# Shaping a minibinder against GrdX

Our target is the GrdX protein from Synergistales, or possibly a single domain of it. The site we look at combines an exposed loop with the faces of neighbouring helices, and it offers both hydrophobic side chains and backbone groups available for hydrogen bonding.

Here is the target: MKVISNNPLVIEKMENTFFVEGTPLDVLLEVRKHLGSGDRLVSMPLPANQRLFMNPYRSIVVDEHSAGLSMKSMQLLENAIERFRMQAFNRSSDAEKDFALMDLEQVLTVLKAM

And here is our starting binder, 70 residues long: SEDEKELKEQKEAYDKKVKEREKKDPDYEAFDFQEVLDEVMEFSDEDSLLRKTAIKVLIKFLKFNMKLLN

Backbone model:
């Protein structure tokens, strides 16, 4: 399993990570490149939060040794990219630490469910 | 499943708290978990791993967002 993430806590705590510097959209675009190489989604790229509670962090878990391109993974990812592009992005530094911790928790939840 | 049962319970609890918050603050914009739930159910139907992970994550998101309403 590989975790593609812009969250410093995820990068610090997890093995087999790919760090993406930037926004949640930058993470989704990087995931798209990895799916193009045959990786497969293990976690759903859930829609962006509402404008007032935008989480600046996104972490996606993929499986690196898939037997070929996954059209379902690619469709789910393209839907997430389109939805994110349609949202107004509002960052709040007041909750940044809580958002980073929640993003880490969701990654751990995904890996634990496997 | 037990996770699906818990998801329904947490979604209901969240919706209750949102209604209470909207009575106090009509301009409050809550995160729309119904849309996310519908996407999970539609796109995870044939992939049991994606469905399992998505449901568990949604339960966590609902609990987290309910704390923000307090």
């Amino acid at each position: 399993m590989k975790v593609i993430s812009n969250n410093p806590l995820v990068i610090e705590k997890m093995e087999n990570t790919f760090f993406v510097e930037g926004t949640p959209l930058d993470v989704l675009l990087e995931v798209r490149k990895h799916l193009g190489s045959g990786d497969r989604l293990v976690s759903m790229p859930l829609p962006a939060n509402q404008r007032l509670f935008m989480n600046p962090y996104r972490s996606i878990v993929v499986d690196e040794h898939s037997a070929g391109l996954s059209m379902k993974s690619m469709q789910l990812l393209e839907n997430a990219i389109e939805r994110f592009r349609m949202q107004a992005f509002n960052r709040s530094s007041d909750a940044e630490k809580d958002f980073a911790l929640m993003d880490l928790e969701q990654v751990l939840t995904v890996l634990k469910a496997m | 499943s037990e996770d699906e049962k818990e998801l329904k319970e947490q979604k209901e609890a969240y919706d209750k708290k949102v209604k209470e918050r909207e009575k106090k603050d009509p301009d409050y914009e809550a995160f729309d978990f119904q849309e996310v739930l519908d996407e999970v159910m539609e796109f995870s139907d044939e992939d049991s791993l994606l469905r399992k992970t998505a449901i568990k994550v949604l339960i966590k998101f609902l609990k987290f967002n309910m704390k923000l309403l307090n």

Nothing here has been measured for binding; every structure and outcome comes from a structure prediction model.

At the start, the binder's third helix makes most of the contacts. Its Leu50 lies along the target loop from Leu41 to Met44, and its Phe61 rests against target Met102 and Gln106. From the second helix, Phe43 meets target Met44 and Leu76. In each round, a script mutates the running best, so the mutated residues always belong to the binder.

## Round 1: Val40 to Met

Changing Val40 to Met, in the second helix, leaves the ranking about where it is. Neither side chain holds a steady contact with the target, so the extra length seems to buy nothing. We stay with the starting design.

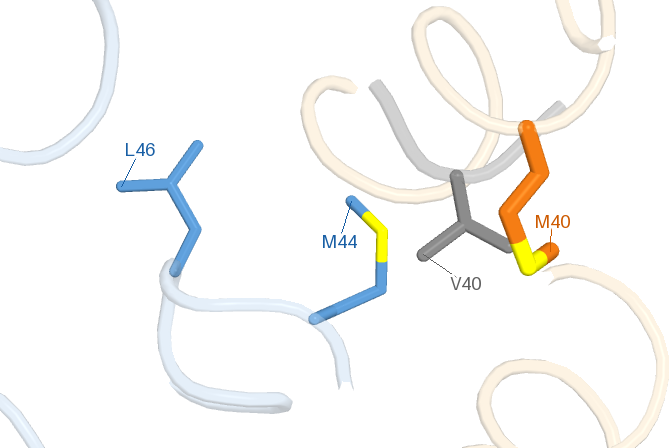
Val40 to Met near target Met44 and Leu46, with the old side chain gray, the new one orange and target residues blue. These views use one predicted model apiece and draw its polar contacts as dashes; the discussion ignores those that don't recur across predictions.

## Round 2: Leu58 to Ile

With Leu58 changed to Ile in the third helix, the design ranks better and becomes the running best. Leucine has no steady target contact, and isoleucine only grazes target Ala48. But look at the rest of the binder: Asp32, Phe33 and Glu35 gain contacts with target Gln50, Ala48 and Arg83, respectively. Moving the side chain's branch point may help the neighbouring helix settle against the target.

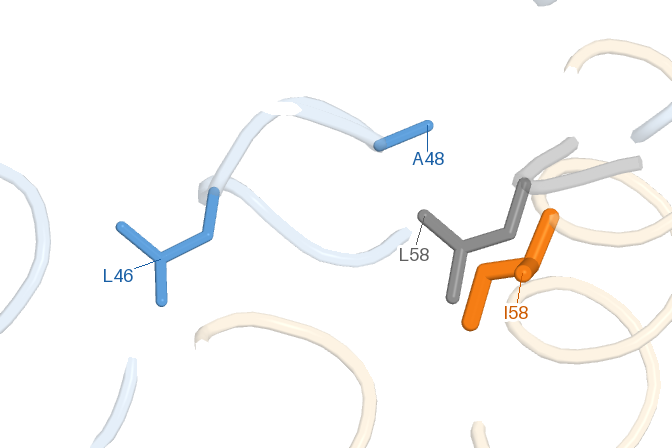
Leu58 to Ile, with target Leu46 and Ala48.

## Round 3: Phe33 to Leu, Phe43 to Thr, Leu50 to Ser, Phe61 to Ile

This set comes out far behind in the prediction. The model can no longer place the binder with confidence. All four original side chains supply hydrophobic contact, including Phe33 against target Ala48 and Asn49, and Phe61 against target Ala48, Leu52, Met102 and Gln106. Every replacement is smaller, and two are polar, so the combined loss of packing is the likely cause.

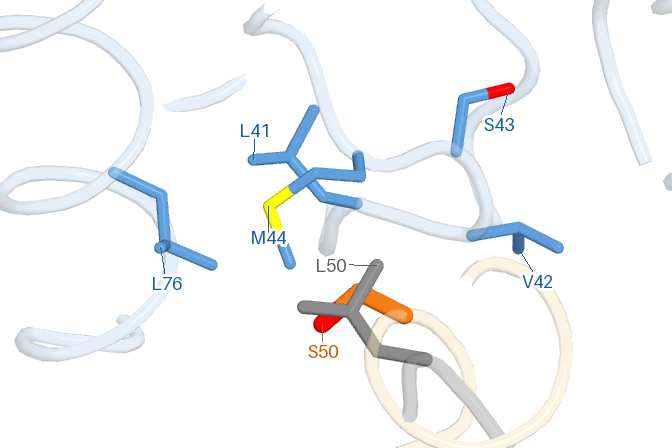
Leu50 to Ser, with target Leu41 through Met44 and Leu76.

## Round 4: Gln10 to Asp, Val36 to Thr

The pair ranks higher, and we carry both forward. Position 10, in the first helix, has no steady target contact before or after. At position 36, valine touches target Ala48; threonine keeps that contact, reaches target Met44 and Pro47, and hydrogen bonds to the Pro47 backbone. Binder Leu50 and Ala54 meanwhile lose contact with Met44. A hydroxyl on a valine-sized side chain plausibly suits this exposed backbone, though neither mutation is tried alone.

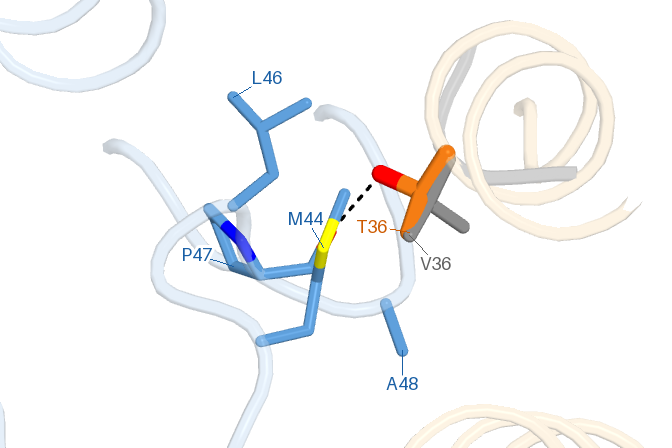
Val36 to Thr, with target Met44, Leu46, Pro47 and Ala48.

## Round 5: Phe31 to Ala, Val40 to Ile, Phe43 to Tyr, Ala54 to Gly

Together these come out ahead, giving us a new running best. Ala31, in a loop, keeps target Asn49 but lets go of Arg51. Ile40 now reaches target Met44, which position 54 brushes both before and after. Tyr43 keeps target Leu76 and trades Met44 and Lys72 for Gln75, a polar neighbour that may suit its hydroxyl.

Elsewhere, binder Glu29 gains a backbone hydrogen bond to target Arg51, Glu35 exchanges target Gln50 for Phe53, and Asp45 forms a salt bridge with target Lys72. The interface has shifted in several places, so the credit goes to the whole set.

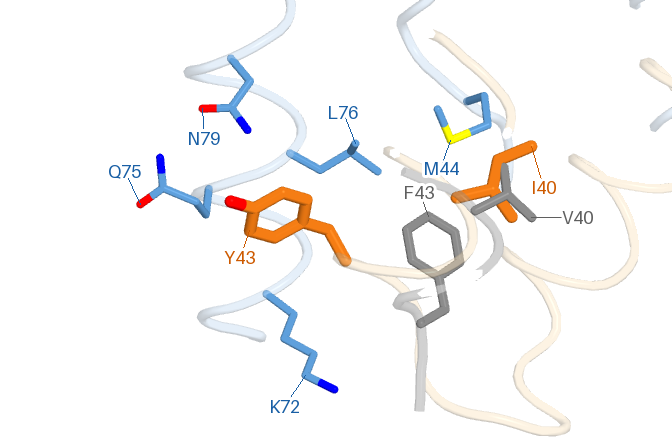
Phe43 to Tyr and Val40 to Ile near target Met44, Gln75 and Leu76, with the old binder laid onto the new pose.

## Round 6: Ala31 to Ile, Glu35 to Val, Glu42 to Ala, Phe61 to Met

Here the design ranks far lower. Met61 retains only target Ala48 from the ring's broad patch. Val35 touches target Gln50 in place of Phe53 and the salt bridge to Arg83. Ile31 adds target Arg51, while Ala42 gives up a faint contact with target Lys72. The losses at 61 and 35 are the obvious suspects, but we cannot separate them.

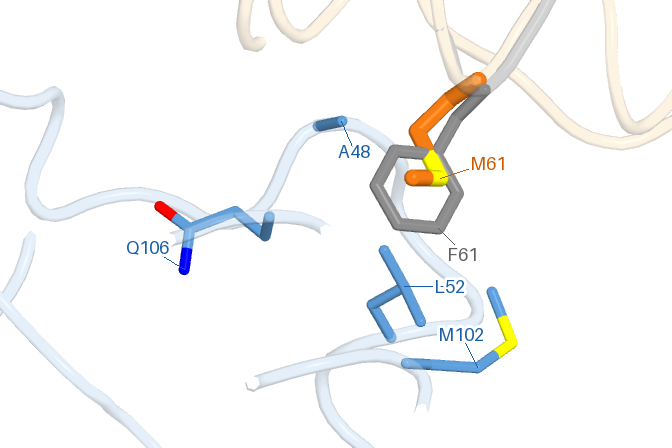
Phe61 to Met, with target Ala48, Leu52, Met102 and Gln106.

## Round 7: Glu35 to Tyr

On its own, Glu35 to Tyr ranks about level with the running best, which stays. The salt bridge to target Arg83 goes, but the ring keeps target Phe53 and adds Leu46. So that charge pair is dispensable here, perhaps because aromatic packing compensates.

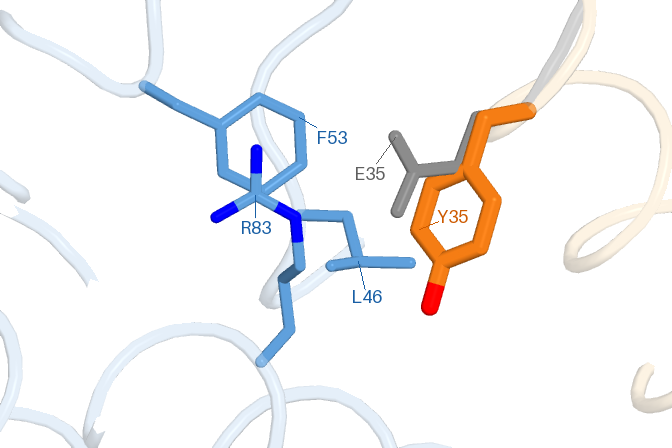
Glu35 to Tyr, with target Leu46, Phe53 and Arg83.

## Round 8: Glu39 to Lys, Ile40 to Leu, Leu49 to Ile, Leu50 to Ile

The ranking hardly moves, and we keep none of these. Lys39 still lies against target Leu46 and Asn79, though without the hydrogen bond to Asn79. Leu40 keeps target Met44, Ile49 keeps target Val42 and Met114, and Ile50 remains on the target loop while reaching Ser73. These hydrophobic contacts seem to accept different shapes of similar size.

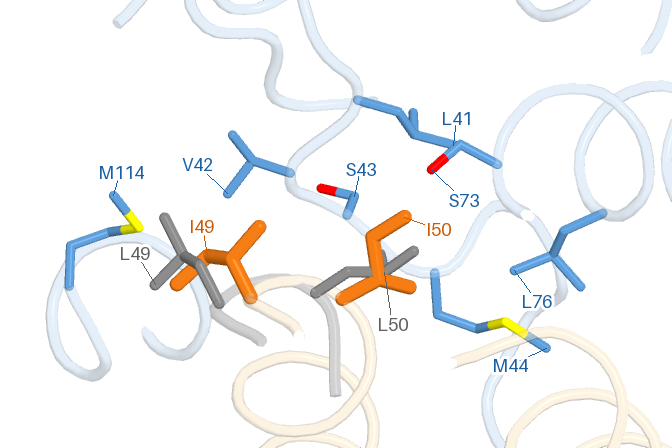
Leu50 to Ile and Leu49 to Ile, with target Leu41 through Met44, Ser73 and Met114.

## Round 9: Glu35 to Pro, Ile40 to Ala

This pair ranks far worse. No reliable binding pose emerges. Proline removes the side chain that meets target Phe53 and Arg83, and it may distort the second helix because it lacks a backbone amide hydrogen. Alanine probably falls short of target Met44. Either could contribute.

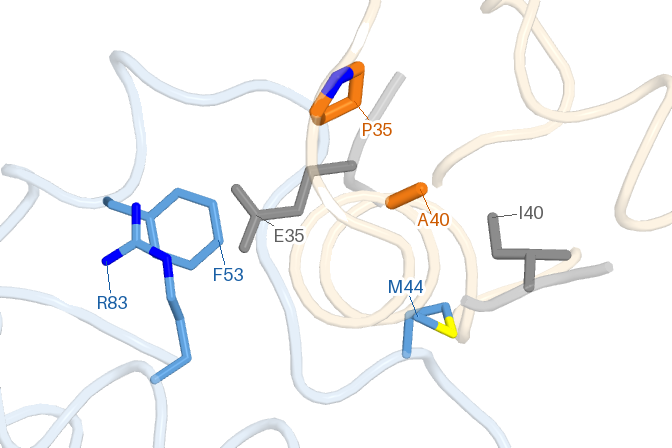
Glu35 to Pro and Ile40 to Ala near target Met44, Phe53 and Arg83, with the variant laid onto the earlier design's pose.

## Round 10: Ala31 to Met, Glu39 to Asp

The variant comes out behind. Met31 reaches target Arg51, while binder Glu29 loses its backbone hydrogen bond to that same residue. Asp39 keeps target Leu46 and adds Leu76, but drops the hydrogen bond to Asn79. Since the lysine variant manages without that bond, a better guess may be that aspartate holds its charge too close to the leucines, or that methionine disturbs the binder's loop.

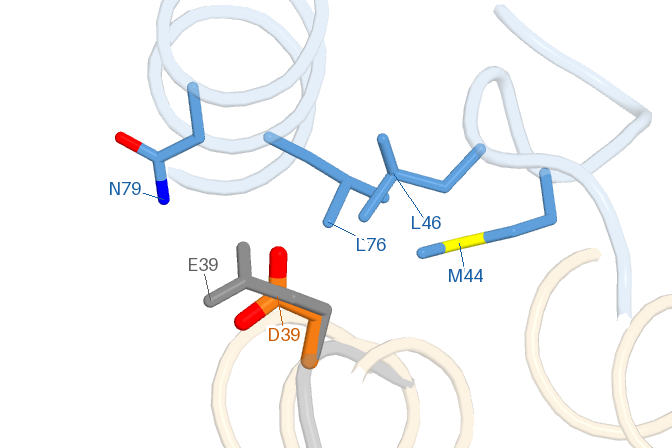
Glu39 to Asp, with target Met44, Leu46, Leu76 and Asn79.

## Round 11: Ala31 to Gln, Phe33 to Tyr, Glu35 to Ala, Phe61 to Tyr

These four leave the design ranking much lower. Yet both tyrosines keep the old ring contacts and add hydrogen bonds, Tyr33 to target Asn49 and Tyr61 to the backbone of target Met102. Gln31 adds target Arg51. Against that, Ala35 has no steady contact, and binder Asp32 loses its backbone pairing with target Gln50. Notice that extra hydrogen bonds do not guarantee a better design.

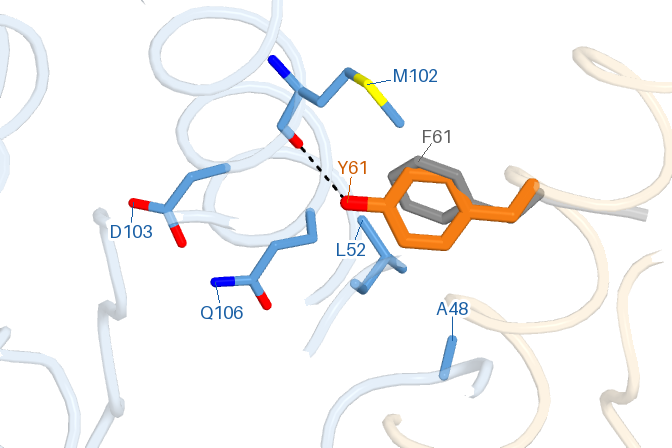
Phe61 to Tyr, with target Ala48, Leu52, Met102, Asp103 and Gln106.

## Round 12: Glu35 to Gln, Gly54 to Leu

With these two, the design falls far behind in the prediction. Gln35 leaves target Phe53 and Arg83 for Gln50, and Leu54 presses on target Met44, which glycine only skims. Binder Thr36, Glu39 and Tyr43 lose interactions with target Pro47, Asn79 and Gln75, respectively. That spread suggests leucine may nudge the second helix out of position, although glutamine could share the blame.

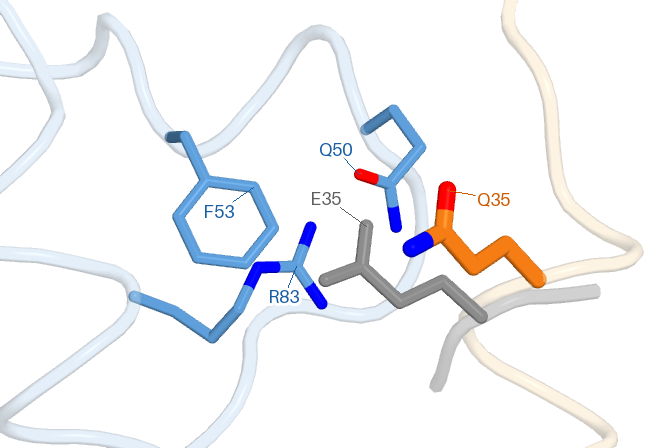
Glu35 to Gln, with target Gln50, Phe53 and Arg83.

## Round 13: Ala31 to Pro, Glu39 to Leu

We get essentially a tie, so the running best stands. Pro31 touches target Asn49 and Arg51, and a loop can often accommodate proline. Leu39 keeps target Leu46 but cannot hydrogen bond to Asn79; binder Tyr43 takes up that role. Position 39 apparently does not need a negative charge.

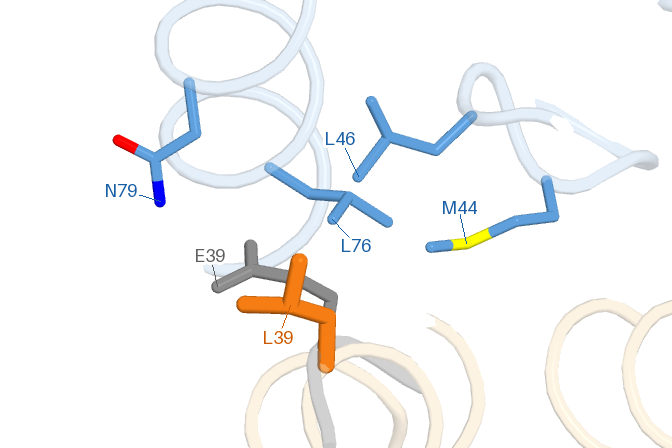
Glu39 to Leu, with target Met44, Leu46, Leu76 and Asn79.

## Round 14: Leu50 to Trp, Phe61 to Trp

The double tryptophan ranks about the same and is not carried forward. Trp50 keeps target Leu41 and Met44, reaches Leu76, and hydrogen bonds to Ser73, while its backbone pairs with target Val42. Trp61 holds target Ala48, Leu52 and Met102, exchanging Gln106 for Glu105. Both sites seem to have room for a bigger ring, with no net gain.

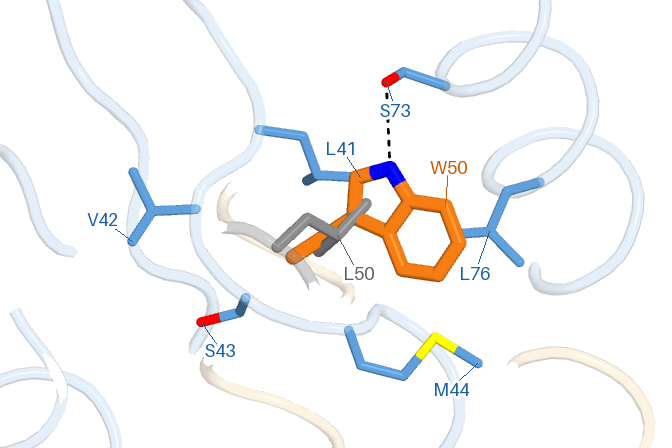
Leu50 to Trp, with target Leu41 through Met44, Ser73 and Leu76.

## Round 15: Glu29 to Asp, Glu39 to Asp, Tyr43 to Phe, Val57 to Thr

This combination ranks lower. Asp29 and Phe43 preserve their predecessors' contacts. Asp39 again trades target Asn79 for Leu76. And where Val57 sits firmly against target Gln106 and Thr109, threonine makes only glancing contacts. Looser packing at 57 and a short acid at 39 are both plausible costs.

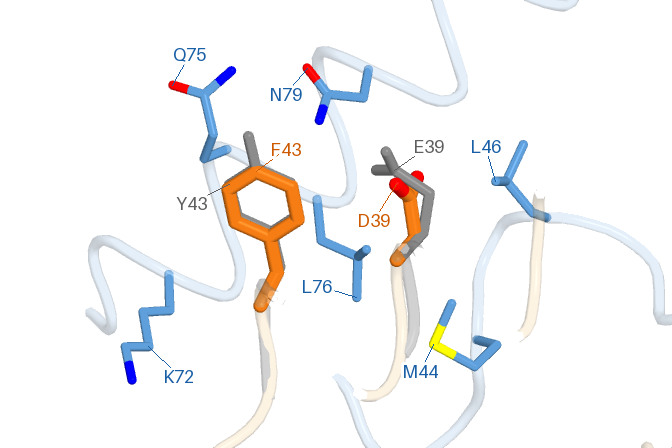
Tyr43 to Phe and Glu39 to Asp, with target Leu46, Gln75, Leu76 and Asn79.

## Round 16: Glu29 to Ile, Asp32 to Asn, Glu42 to Leu, Asn65 to Pro

The prediction puts this variant far behind. Ile29 keeps the backbone bond to target Arg51, and Leu42 still just brushes target Lys72. Asn32 retains its backbone pairing with target Gln50 but loses a further hydrogen bond there, and Pro65 loses a light touch on target Asn49. These modest changes do not explain so large a drop; proline may be disrupting the third helix.

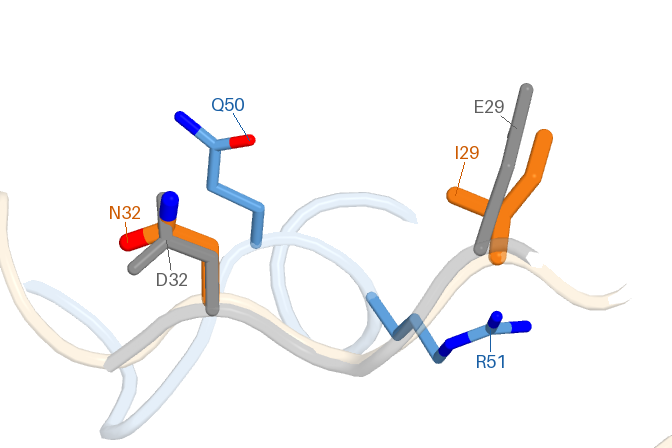
Asp32 to Asn and Glu29 to Ile, with target Gln50 and Arg51.

## Round 17: Glu29 to Arg, Ala31 to Phe, Lys52 to Leu, Phe61 to Trp

The resulting design ranks far worse. Arg29 loses the backbone bond to target Arg51, possibly through charge repulsion, while Phe31 leans on that arginine. Leu52 cannot make lysine's hydrogen bond to the backbone of target Ala113. Trp61 loses target Gln106, but it also does so in the level-ranking double tryptophan, so suspicion falls more on its companions.

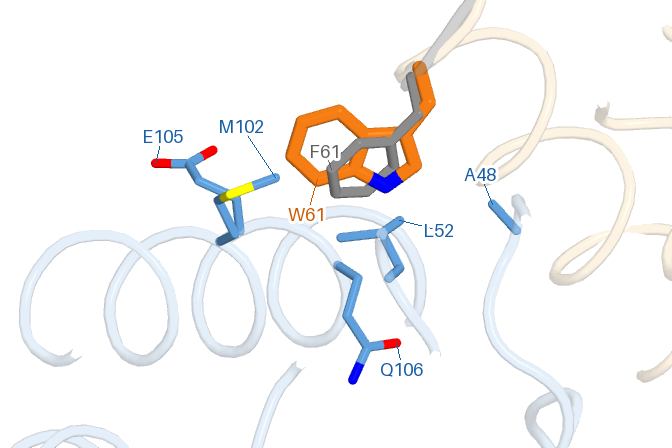
Phe61 to Trp, with target Ala48, Leu52, Met102, Glu105 and Gln106.

## Round 18: Ala31 to Thr

Ala31 to Thr makes no appreciable difference to the ranking, so alanine stays. Threonine hydrogen bonds to target Asn49 and to the backbone of target Gln50 and Arg51. At an exposed loop, such bonds may simply replace ones otherwise made with water.

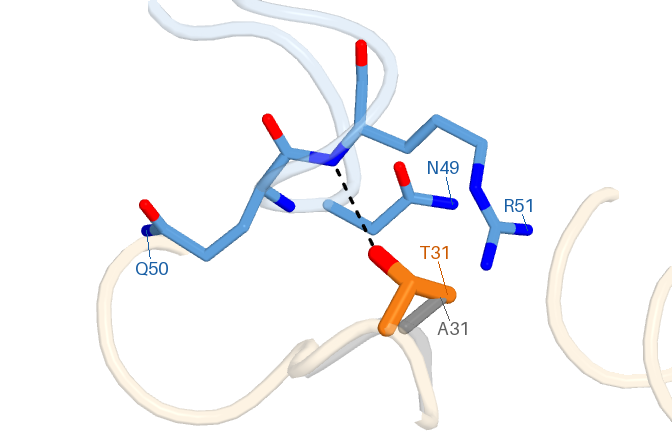
Ala31 to Thr, with target Asn49, Gln50 and Arg51.

## Round 19: Ala31 to Phe, Phe61 to Leu

This pair ranks much lower. Phe31 touches target Asn49, just as alanine does. Leu61 loses target Met102 and Gln106 and only skims Ala48 and Leu52, while binder Val57 and Ile58 also shed contacts. Leucine probably underfills the space the ring occupies, though bulk at 31 may add to the cost.

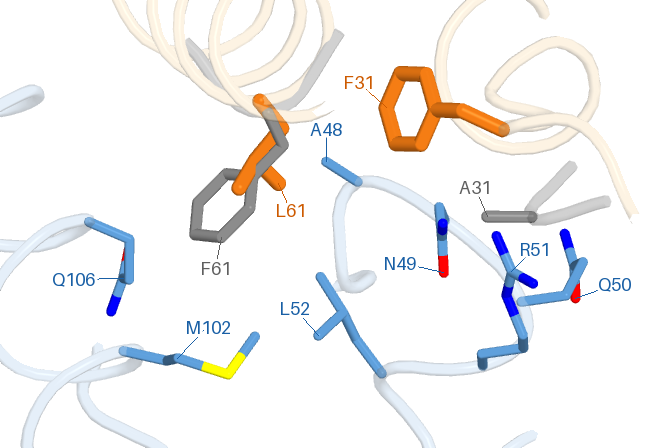
Phe61 to Leu and Ala31 to Phe, with target Ala48, Asn49, Leu52, Met102 and Gln106.

## The overall best design

Our overall best is the design from round 5. It ranks far better than the start, and its predicted interface is confident. It carries Gln10 to Asp, Phe31 to Ala, Val36 to Thr, Val40 to Ile, Phe43 to Tyr, Ala54 to Gly and Leu58 to Ile.

Here is its sequence: SEDEKELKEDKEAYDKKVKEREKKDPDYEAADFQETLDEIMEYSDEDSLLRKTGIKVIIKFLKFNMKLLN

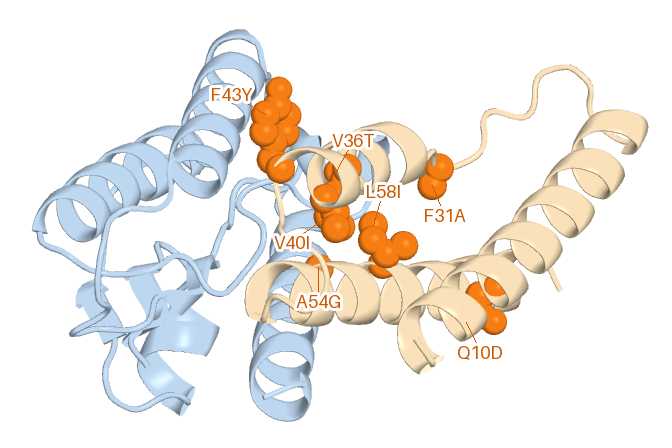
The whole final complex, with the target pale blue, the binder pale orange and side chains that differ from the start as orange spheres.

## What GrdX wants from a binder

The predictions favor two helices gripping the target loop from Leu41 to Asn49, though most of our evidence comes from grouped mutations. On the binder, they favor substantial hydrophobic side chains at 40, 49 and 50 around target Val42 and Met44, rings at 33 and 43, and valine at 57. Position 61, between target Ala48, Leu52 and Met102, appears to want phenylalanine or possibly tryptophan; every variant with a non-aromatic residue there ranks far worse.

Around that core, the predictions favor isoleucine at 58, threonine at 36 facing the target's Pro47 backbone, and compact residues at 31 and 54. Position 35 accepts glutamate or tyrosine, and 39 accepts glutamate, lysine or leucine. The best design also has Asp45 and Lys60 paired with target Lys72 and Glu105, and Lys52 and Thr53 bonded to the target's backbone.

So what should we avoid? The predictions argue against shrinking the hydrophobic anchors, adding bulk at 31 or 54, using aspartate at 39, and putting proline in the contacting helices. They favor preserving a close fit over simply adding hydrogen bonds.